# Shaping a minibinder against HscA

The target is HscA, an Fe-S protein assembly chaperone from Alphaproteobacteria; the sequence here may cover just one domain. The binding site is mostly helical and extends to the chain's C-terminal tail.

Target sequence: MLAVSAEERTTGVAQRIEVKPSYGLSHDDMADMLYDSLEYAEADVTQRLLVEARVEARRNLLALEAALANDGSLLAAAERATLDAARSHLEAAVSGEDRDAINAAAEALEGLSKPFAERRMDRGIREALAGLSVGELESRVGE

Starting minibinder, 63 residues: MRFRRLLFRALFGPGDGGGSFAEVFPSLRPLAAEAAGEEDRKDAREVERWLAYARRKVRELAS

A model of the two together, with the target as the first chain:
């Protein structure tokens, strides 16, 4: 029985199986190779999920950083310090190996950023009202 | 989850004051419509809360 296929070209387990010099393997040897292949597949999925969490967290950190650069004056010093601490906590989690820690830190940052998001939206509405009538603006919002 | 992260980027994504306002409302409504699961329902309610907030502020600031 061969556990190797062309679709396994991305795993090192498949390569180890292919270099065997003969097919005179015992039943126990074949079971061990199957378990090793499953363990590598589970580790690969775990690693891909971790990488995905890092990428998404970094995208959100970049968006918030840009917003702070443009609109940081909307925050009191204490509020900015709170966001900066939460940003640093998420950045540290992203450098680690714990997906759950990344997700928890990201959720905390999201919650702490809500007043900032509200003030940016308020500023945007005020700027839009300076250039538009109330009726025109309400039509664009859909009531 | 996916909706929560997309919501974050909609709220803090690039834009100017007028453009950000115009972009936030159109970006939030499709997210609410796409939520289907229990976790997605929490995210959809959060999107709807932001829409309600913006409508209230338009009325308050225009008065």
């Amino acid at each position: 029985m061969l556990a190797v296929s062309a679709e396994e070209r991305t795993t090192g387990v498949a390569q180890r199986i292919e270099v065997k010099p003969s097919y005179g393997l015992s039943h126990d040897d074949m079971a061990d190779m199957l378990y090793d292949s499953l363990e590598y597949a589970e580790a690969d999925v775990t690693q891909r999920l971790l990488v995905e969490a890092r990428v998404e967290a970094r995208r959100n950190l970049l968006a918030l950083e840009a917003a702070l650069a443009n609109d940081g004056s909307l925050l009191a010093a204490a509020e900015r310090a709170t966001l900066d601490a939460a940003r640093s906590h998420l950045e540290a989690a992203v450098s680690g190996e714990d997906r759950d820690a990344i997700n928890a830190a990201a959720e905390a940052l999201e919650g702490l950023s809500k007043p900032f998001a509200e003030r940016r939206m308020d500023r945007g509405i005020r700027e839009a009202l300076a250039g538009l009538s109330v009726g025109e603006l309400e039509s664009r919002v859909g009531e | 989850m996916r909706f929560r992260r997309l919501l974050f980027r909609a709220l803090f994504g690039p834009g100017d004051g007028g453009g950000s306002f115009a972009e936030v409302f159109p970006s939030l409504r499709p997210l609410a419509a796409e939520a289907a699961g229990e976790e997605d329902r929490k995210d959809a309610r959060e999107v709807e809360r932001w829409l309600a907030y913006a409508r209230r502020k338009v009325r308050e600031l225009a008065s």

Every structure here is a computed model, and every effect on binding is predicted from those models rather than measured. Each mutant is made from the running best, initially the starting binder.

## Met1Ser and Ala22Pro

Q: What happens with serine at the binder's N-terminus and proline in helix 2?

A: The mutant ranks higher and becomes the running best. The starting design cannot be placed reliably on the target, but this one can. Ser1 only grazes target Glu56 and Pro22 makes no lasting contact, so the contacts do not explain the gain.

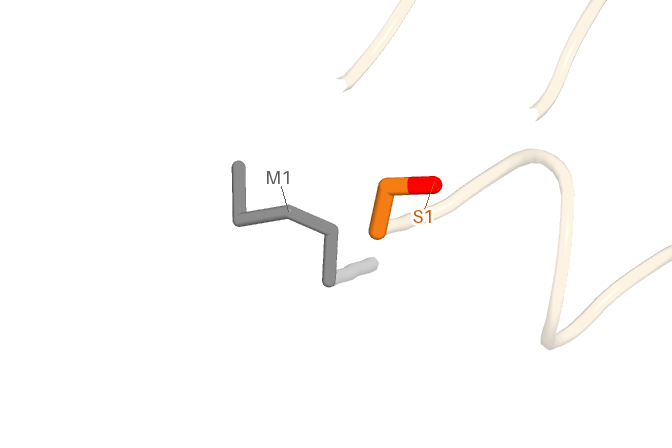
Met1Ser, with no target residue near enough to draw; close-ups show old side chains in gray, new ones in orange and target residues in blue. Each close-up shows one of several predicted models, with close polar atoms joined by dashes; some don't hold up in repeat predictions, and the text doesn't count them.

## Phe8Asp and Tyr53Phe

Q: Suppose helix 1 trades a ring for an acid, and helix 3 loses a hydroxyl?

A: This pair ranks lower, and its placement becomes uncertain. Phe8 had rested against target Asn60, Ala63, Leu64 and Glu110, while Tyr53 hydrogen-bonded to target Asp122. An acid may sit badly beside that leucine and glutamate, and phenylalanine cannot make the hydrogen bond. Either could be responsible.

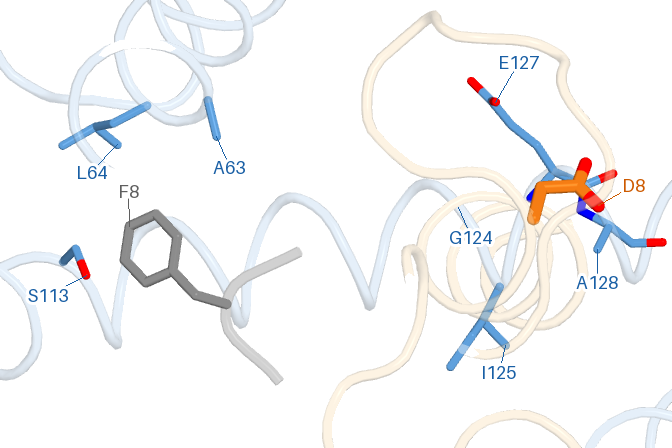
Phe8Asp laid onto the earlier pose, with target residues including Ala63, Leu64 and Ser113.

## Leu11Met and Ala62Asp

Q: How about methionine in helix 1 and aspartate near the end of helix 3?

A: The design ranks lower, with no dependable binding geometry. Leu11 had touched target Ala117 and made a backbone hydrogen bond to target Arg120. Ala62 lay against target Leu129 and Val134, greasy neighbors that probably disfavor a charge, though the methionine may contribute too.

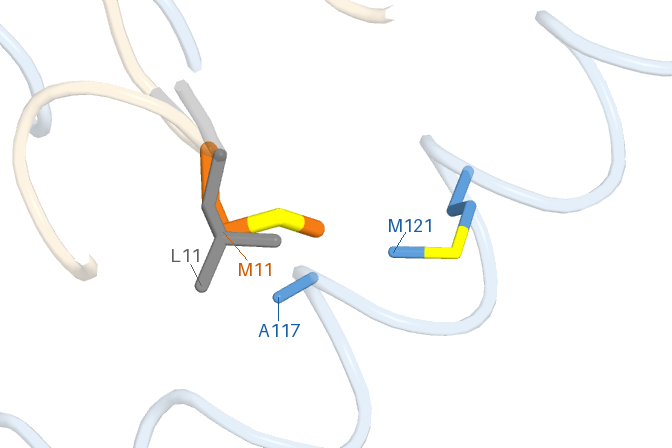
Leu11Met beside target Ala117 and Met121.

## Phe25Met and Tyr53Asp

Q: What if aromatics in helices 2 and 3 become methionine and aspartate?

A: The result ranks far lower and cannot be placed with confidence. Phe25 had covered target Val141, and Tyr53 met target Glu118, Met121 and Asp122. Putting an acid beside two acids plausibly causes repulsion, but neither mutation is tested alone.

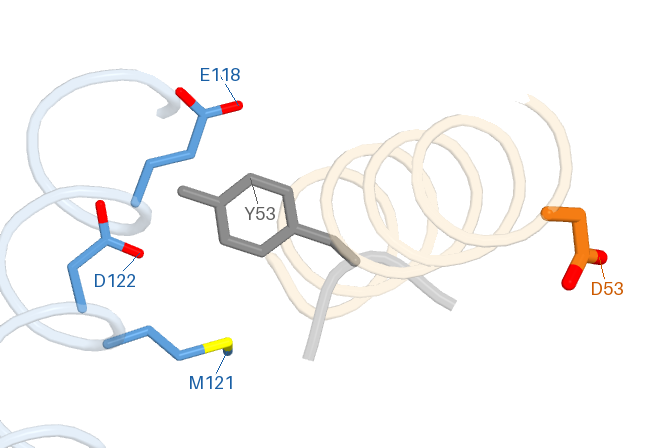
Tyr53Asp laid onto the earlier pose, with target Glu118, Met121 and Asp122.

## Phe12Val

Q: What does valine do at position 12 of helix 1?

A: It ranks lower, leaving the pose in doubt. Phe12 had spanned target Ala63, Leu64, Ala67, Ser113, Phe116, Ala117 and Arg120. Short, β-branched valine may reach poorly into this largely nonpolar patch, or may suit the helix less well.

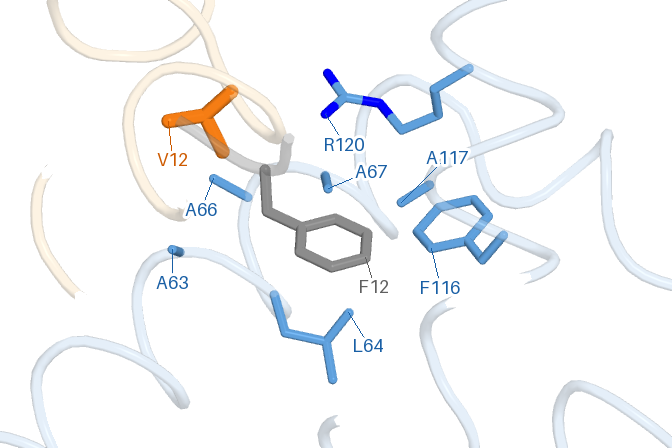
Phe12Val among target residues including Leu64, Ala67 and Phe116.

## Ala62Leu

Q: And a larger nonpolar side chain at position 62?

A: Leucine ranks lower, with no reliable pose. Alanine already contacts target Leu129 and Val134. Since the mutant carrying aspartate here also fell, space may be tight: matching a surface's chemistry helps only if the side chain fits.

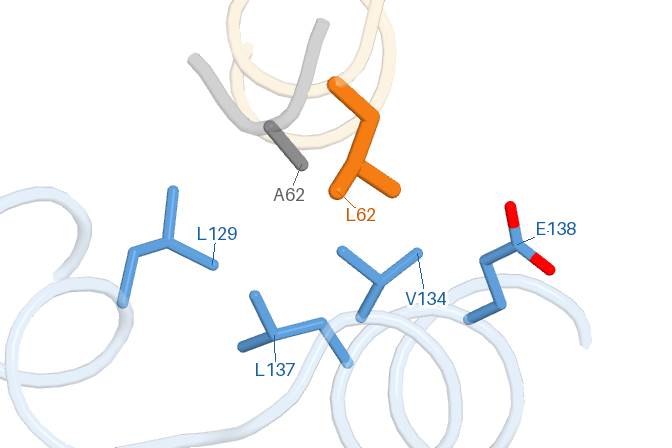
Ala62Leu near target Leu129, Val134, Leu137 and Glu138.

## Tyr53Arg

Q: How does a positive charge fare at position 53?

A: Arginine ranks higher and is carried forward. Tyrosine had packed against target Glu118 and Met121 and hydrogen-bonded to Asp122; arginine forms salt bridges with both acids. Charge complementarity is the likely reason, consistent with the lower ranks of mutants carrying phenylalanine or aspartate here. Nearby, binder Leu61 shifts from target Ile125 to Leu129.

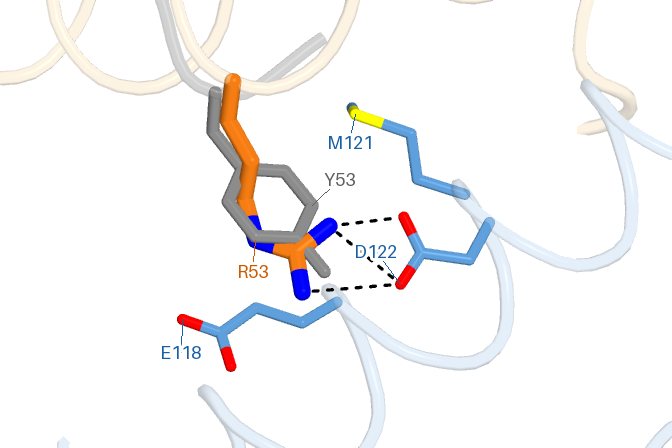
Tyr53Arg facing target Glu118, Met121 and Asp122.

## Gly13Ala and Leu61Phe

Q: What follows from alanine in the loop after helix 1 and phenylalanine in helix 3?

A: Together they rank higher, and both stay. Gly13 had only brushed target Ala63; Ala13 makes a backbone hydrogen bond to target Arg120 as binder Leu11 loses its own. Position 61 moves from target Arg126 and Leu129 to Asp122, Ile125 and Arg126. Binder Arg59 also gains a salt bridge with target Glu138. A stiffer loop, the ring's broader surface or both may help.

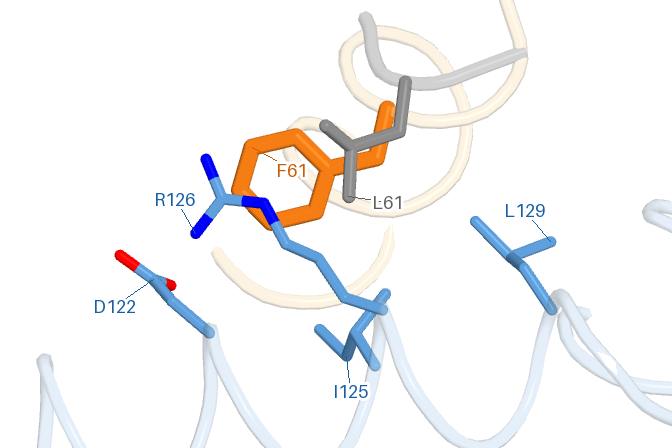
Leu61Phe with target Asp122, Ile125, Arg126 and Leu129.

## Glu39Gly and Lys57Arg

Q: What if a loop loses an acid while a helix 3 lysine becomes arginine?

A: Ranking higher, this mutant becomes the running best. Position 39 has no stable target contact before or after. Lys57 had simply leaned on target Asp122, whereas Arg57 forms a salt bridge, perhaps because its guanidinium group pairs well with a carboxylate. Binder Arg53 loses its bridge to target Glu118, however, and the source of the gain is unresolved.

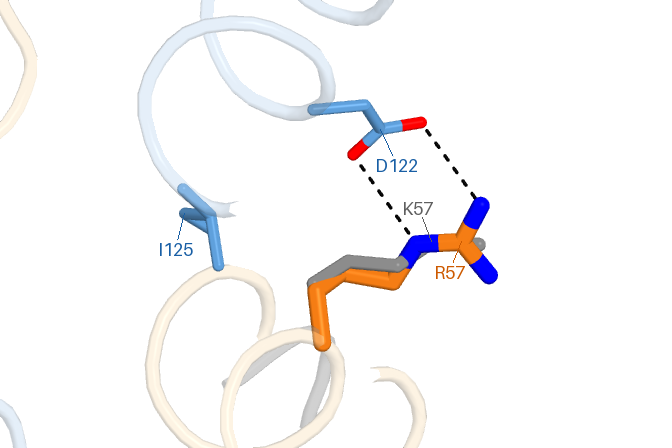
Lys57Arg beside target Asp122 and Ile125.

## Phe8Val and Arg55Leu

Q: How do valine in helix 1 and leucine in helix 3 compare?

A: They rank far lower, and no trustworthy pose remains. Phe8 had packed against target Asn60, Leu64 and Glu110. Arg55 held the target's tail through a hydrogen bond to the Val141 backbone and a salt bridge with Glu143. Leucine's side chain can make neither, and valine covers less surface than a ring, so both losses may matter.

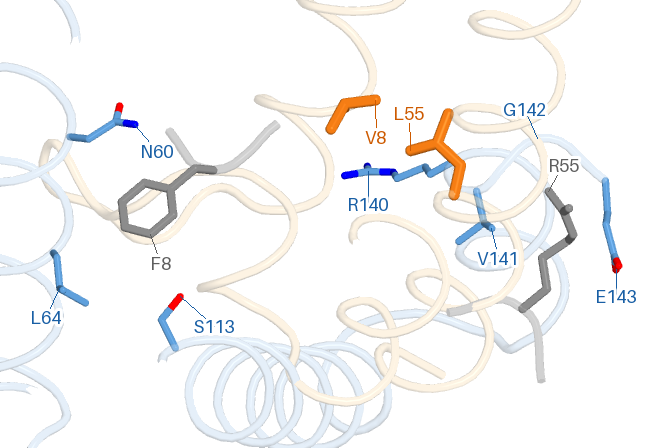
Phe8Val and Arg55Leu laid onto the earlier pose, with target residues including Asn60, Leu64, Val141 and Glu143.

## Gly18Pro and Gly19Asn

Q: What comes of replacing two loop glycines with proline and asparagine?

A: The rank is about the same, so the running best stands. Neither glycine had a steady partner. Pro18 just grazes target Glu127 and Asn19 stays free, suggesting that this stretch contributes little.

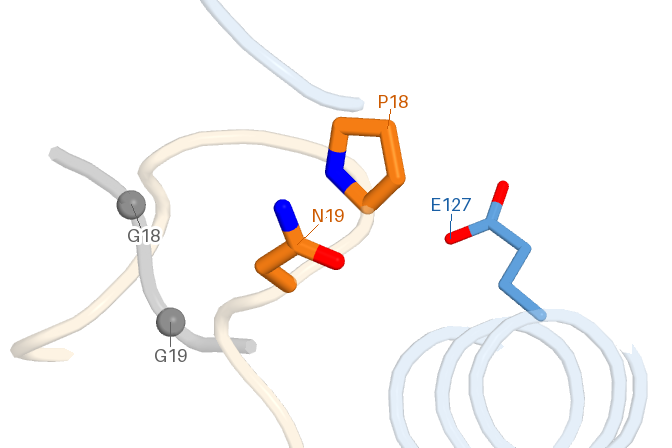
Gly18Pro and Gly19Asn near target Glu127, with the old binder laid onto the new pose.

## Arg5Gly and Asp43Ser

Q: Suppose helices 1 and 3 each give up a charge?

A: The mutant ranks higher, and both mutations are kept. Arg5 had touched target Glu56 and hydrogen-bonded to target Asn103; Gly5 scarcely reaches target Glu56 and Asn60. Position 43 has no regular partner either way. With contacts mainly being lost, they do not explain this gain.

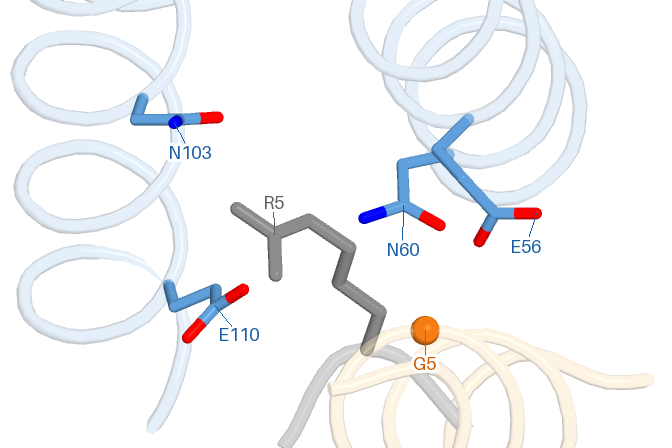
Arg5Gly with target Glu56, Asn60, Asn103 and Glu110.

## Gly18Pro and Arg29Lys

Q: What about a loop proline together with lysine in helix 2?

A: The ranking hardly moves, and neither is adopted. Arg29 had lightly brushed the target's tail, from Arg140 to Glu143. Lys29 and Pro18 make no persistent contact, so little appears to be lost or gained.

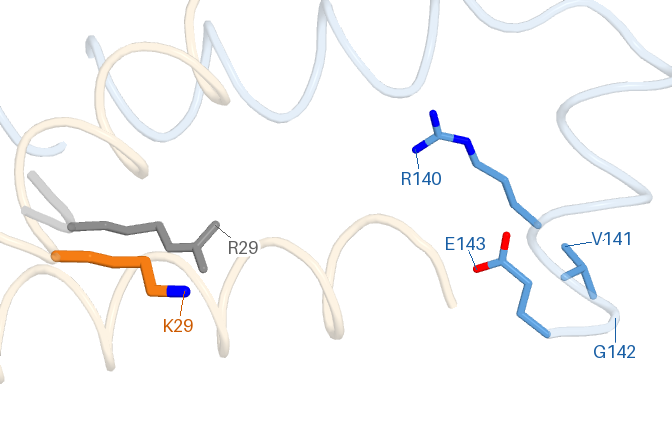
Arg29Lys near target Arg140, Val141, Gly142 and Glu143.

## Gly15Ser and Gly18Pro

Q: And that proline with a serine in the same loop?

A: This ranks about level with the running best, which stays. Neither glycine engaged the target steadily; Ser15 remains free, and Pro18 skims target Glu127. Binder Phe21 loses target Leu137 and Val141 without evident net cost.

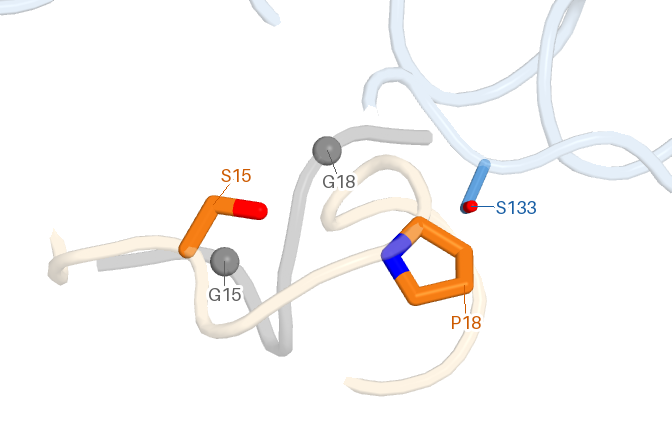
Gly15Ser and Gly18Pro with target Ser133, the old binder laid onto the new pose.

## Phe12Gln and Arg57Lys

Q: What happens when position 12 turns polar and position 57 returns to lysine?

A: The rank is essentially unchanged, and the pair is set aside. Gln12 retains target Ala63 and Leu64 from the ring's wider patch and adds a backbone hydrogen bond to target Arg120. Lys57 touches target Asp122 without the salt bridge. New packing by binder Arg9 against target Asn60 and Ala63 may compensate; neither Phe12 nor Arg57 appears indispensable.

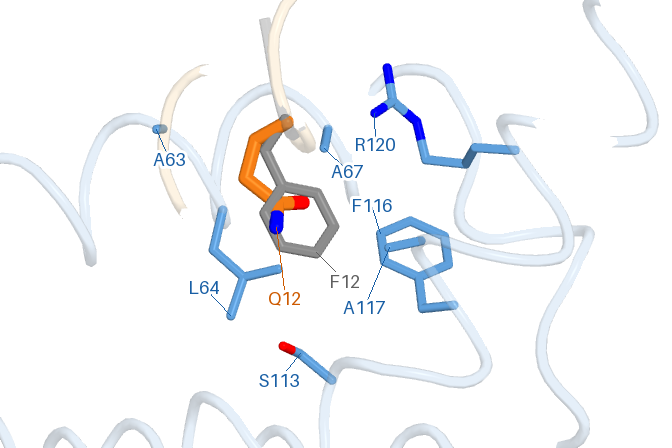
Phe12Gln among target residues including Ala63, Leu64 and Arg120.

## Phe12Leu and Phe21Asn

Q: How does leucine at position 12 fare alongside asparagine in helix 2?

A: The mutant ranks about the same and is not kept. Leu12 still reaches target Leu64, Ala67 and Phe116, and makes a backbone hydrogen bond to Arg120. Phe21 had covered target Gly124, Ile125, Ala128, Leu137 and Val141, whereas Asn21 merely brushes Gly124 and Ala128. The contacts leave this tolerance unexplained. At position 12, leucine and glutamine are longer than valine and lack its β-branch, which may matter, although the surrounding sequences differ.

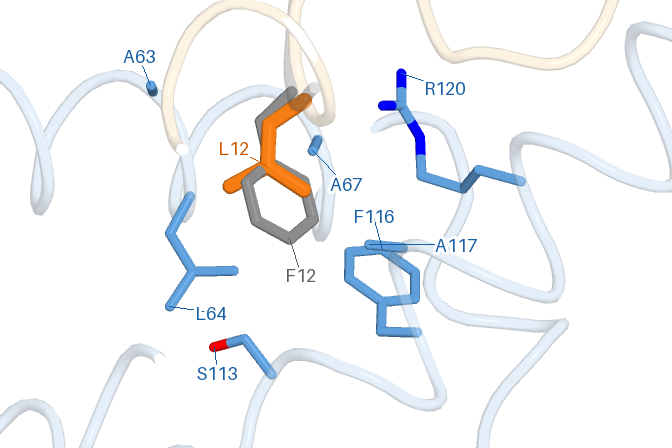
Phe12Leu among target residues including Leu64, Ala67 and Phe116.

## Arg4Ala and Ala54Gly

Q: What does trimming side chains in helices 1 and 3 do?

A: It leaves the rank roughly where it was, and the running best holds. Position 4 loses its salt bridge with target Glu110, and position 54 loosens its contact with target Met121. A new bridge from binder Lys42 to target Glu107 may offset this.

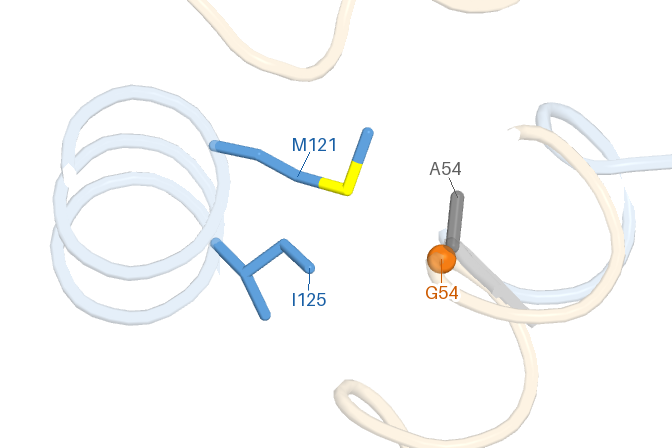
Ala54Gly beside target Met121 and Ile125.

## Gly15Ser and Pro26Ala

Q: What if the loop serine comes with alanine in helix 2?

A: The combination ranks higher and is carried forward. Neither original residue had a steady contact; Ser15 only grazes target Arg120, and Ala26 stays free, so contacts offer little explanation. Removing proline might steady helix 2, and Gly15Ser brought no gain alongside Gly18Pro, but neither mutation is isolated.

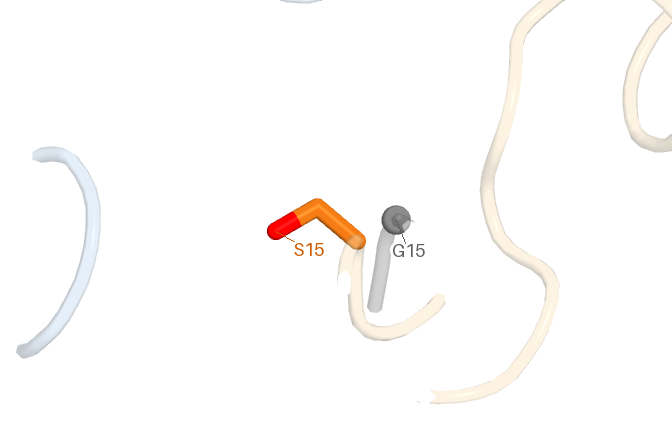
Gly15Ser, with no target residue close enough to draw.

## The resulting design

The overall best ranks far higher than the start and has a confidently predicted interface. It carries Met1Ser, Arg5Gly, Gly13Ala, Gly15Ser, Ala22Pro, Pro26Ala, Glu39Gly, Asp43Ser, Tyr53Arg, Lys57Arg and Leu61Phe.

Final sequence: SRFRGLLFRALFAPSDGGGSFPEVFASLRPLAAEAAGEGDRKSAREVERWLARARRRVREFAS

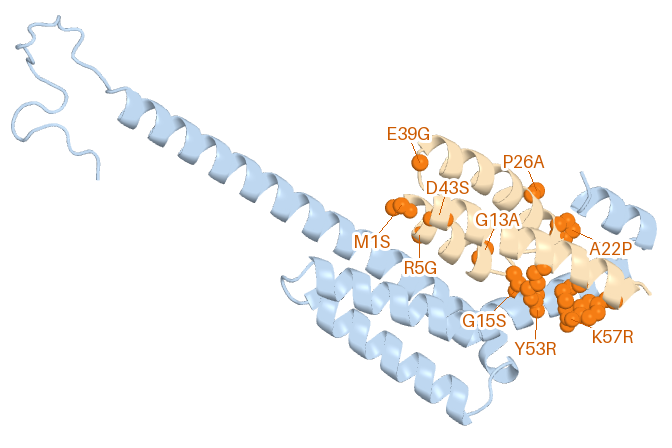
The final complex, with the target pale blue, the binder pale orange and side chains that differ from the start as orange spheres.

## What this target wants

The predictions favor positive charge on helix 3 facing target Glu118 and Asp122. Binder Arg53 has the clearest support, with weaker evidence for Arg57. Binder Arg29 and Arg55 offer hydrogen bonds to the backbone of the target's tail.

They also favor nonpolar packing: binder Phe8, Leu11 and Phe12 around target Leu64 and Ala117, and binder Phe21, Trp50, Val58 and Phe61 along the surface formed by target Met121, Ile125, Leu137 and Val141. Positions 12 and 21 tolerate some substitution, while position 62 appears to need something as small as alanine.

The models argue against valine at 12 and leucine at 62. Less certainly, because these mutations came in pairs, they disfavor acids at 8, 53 and 62, shrinking Phe8 and removing Arg55.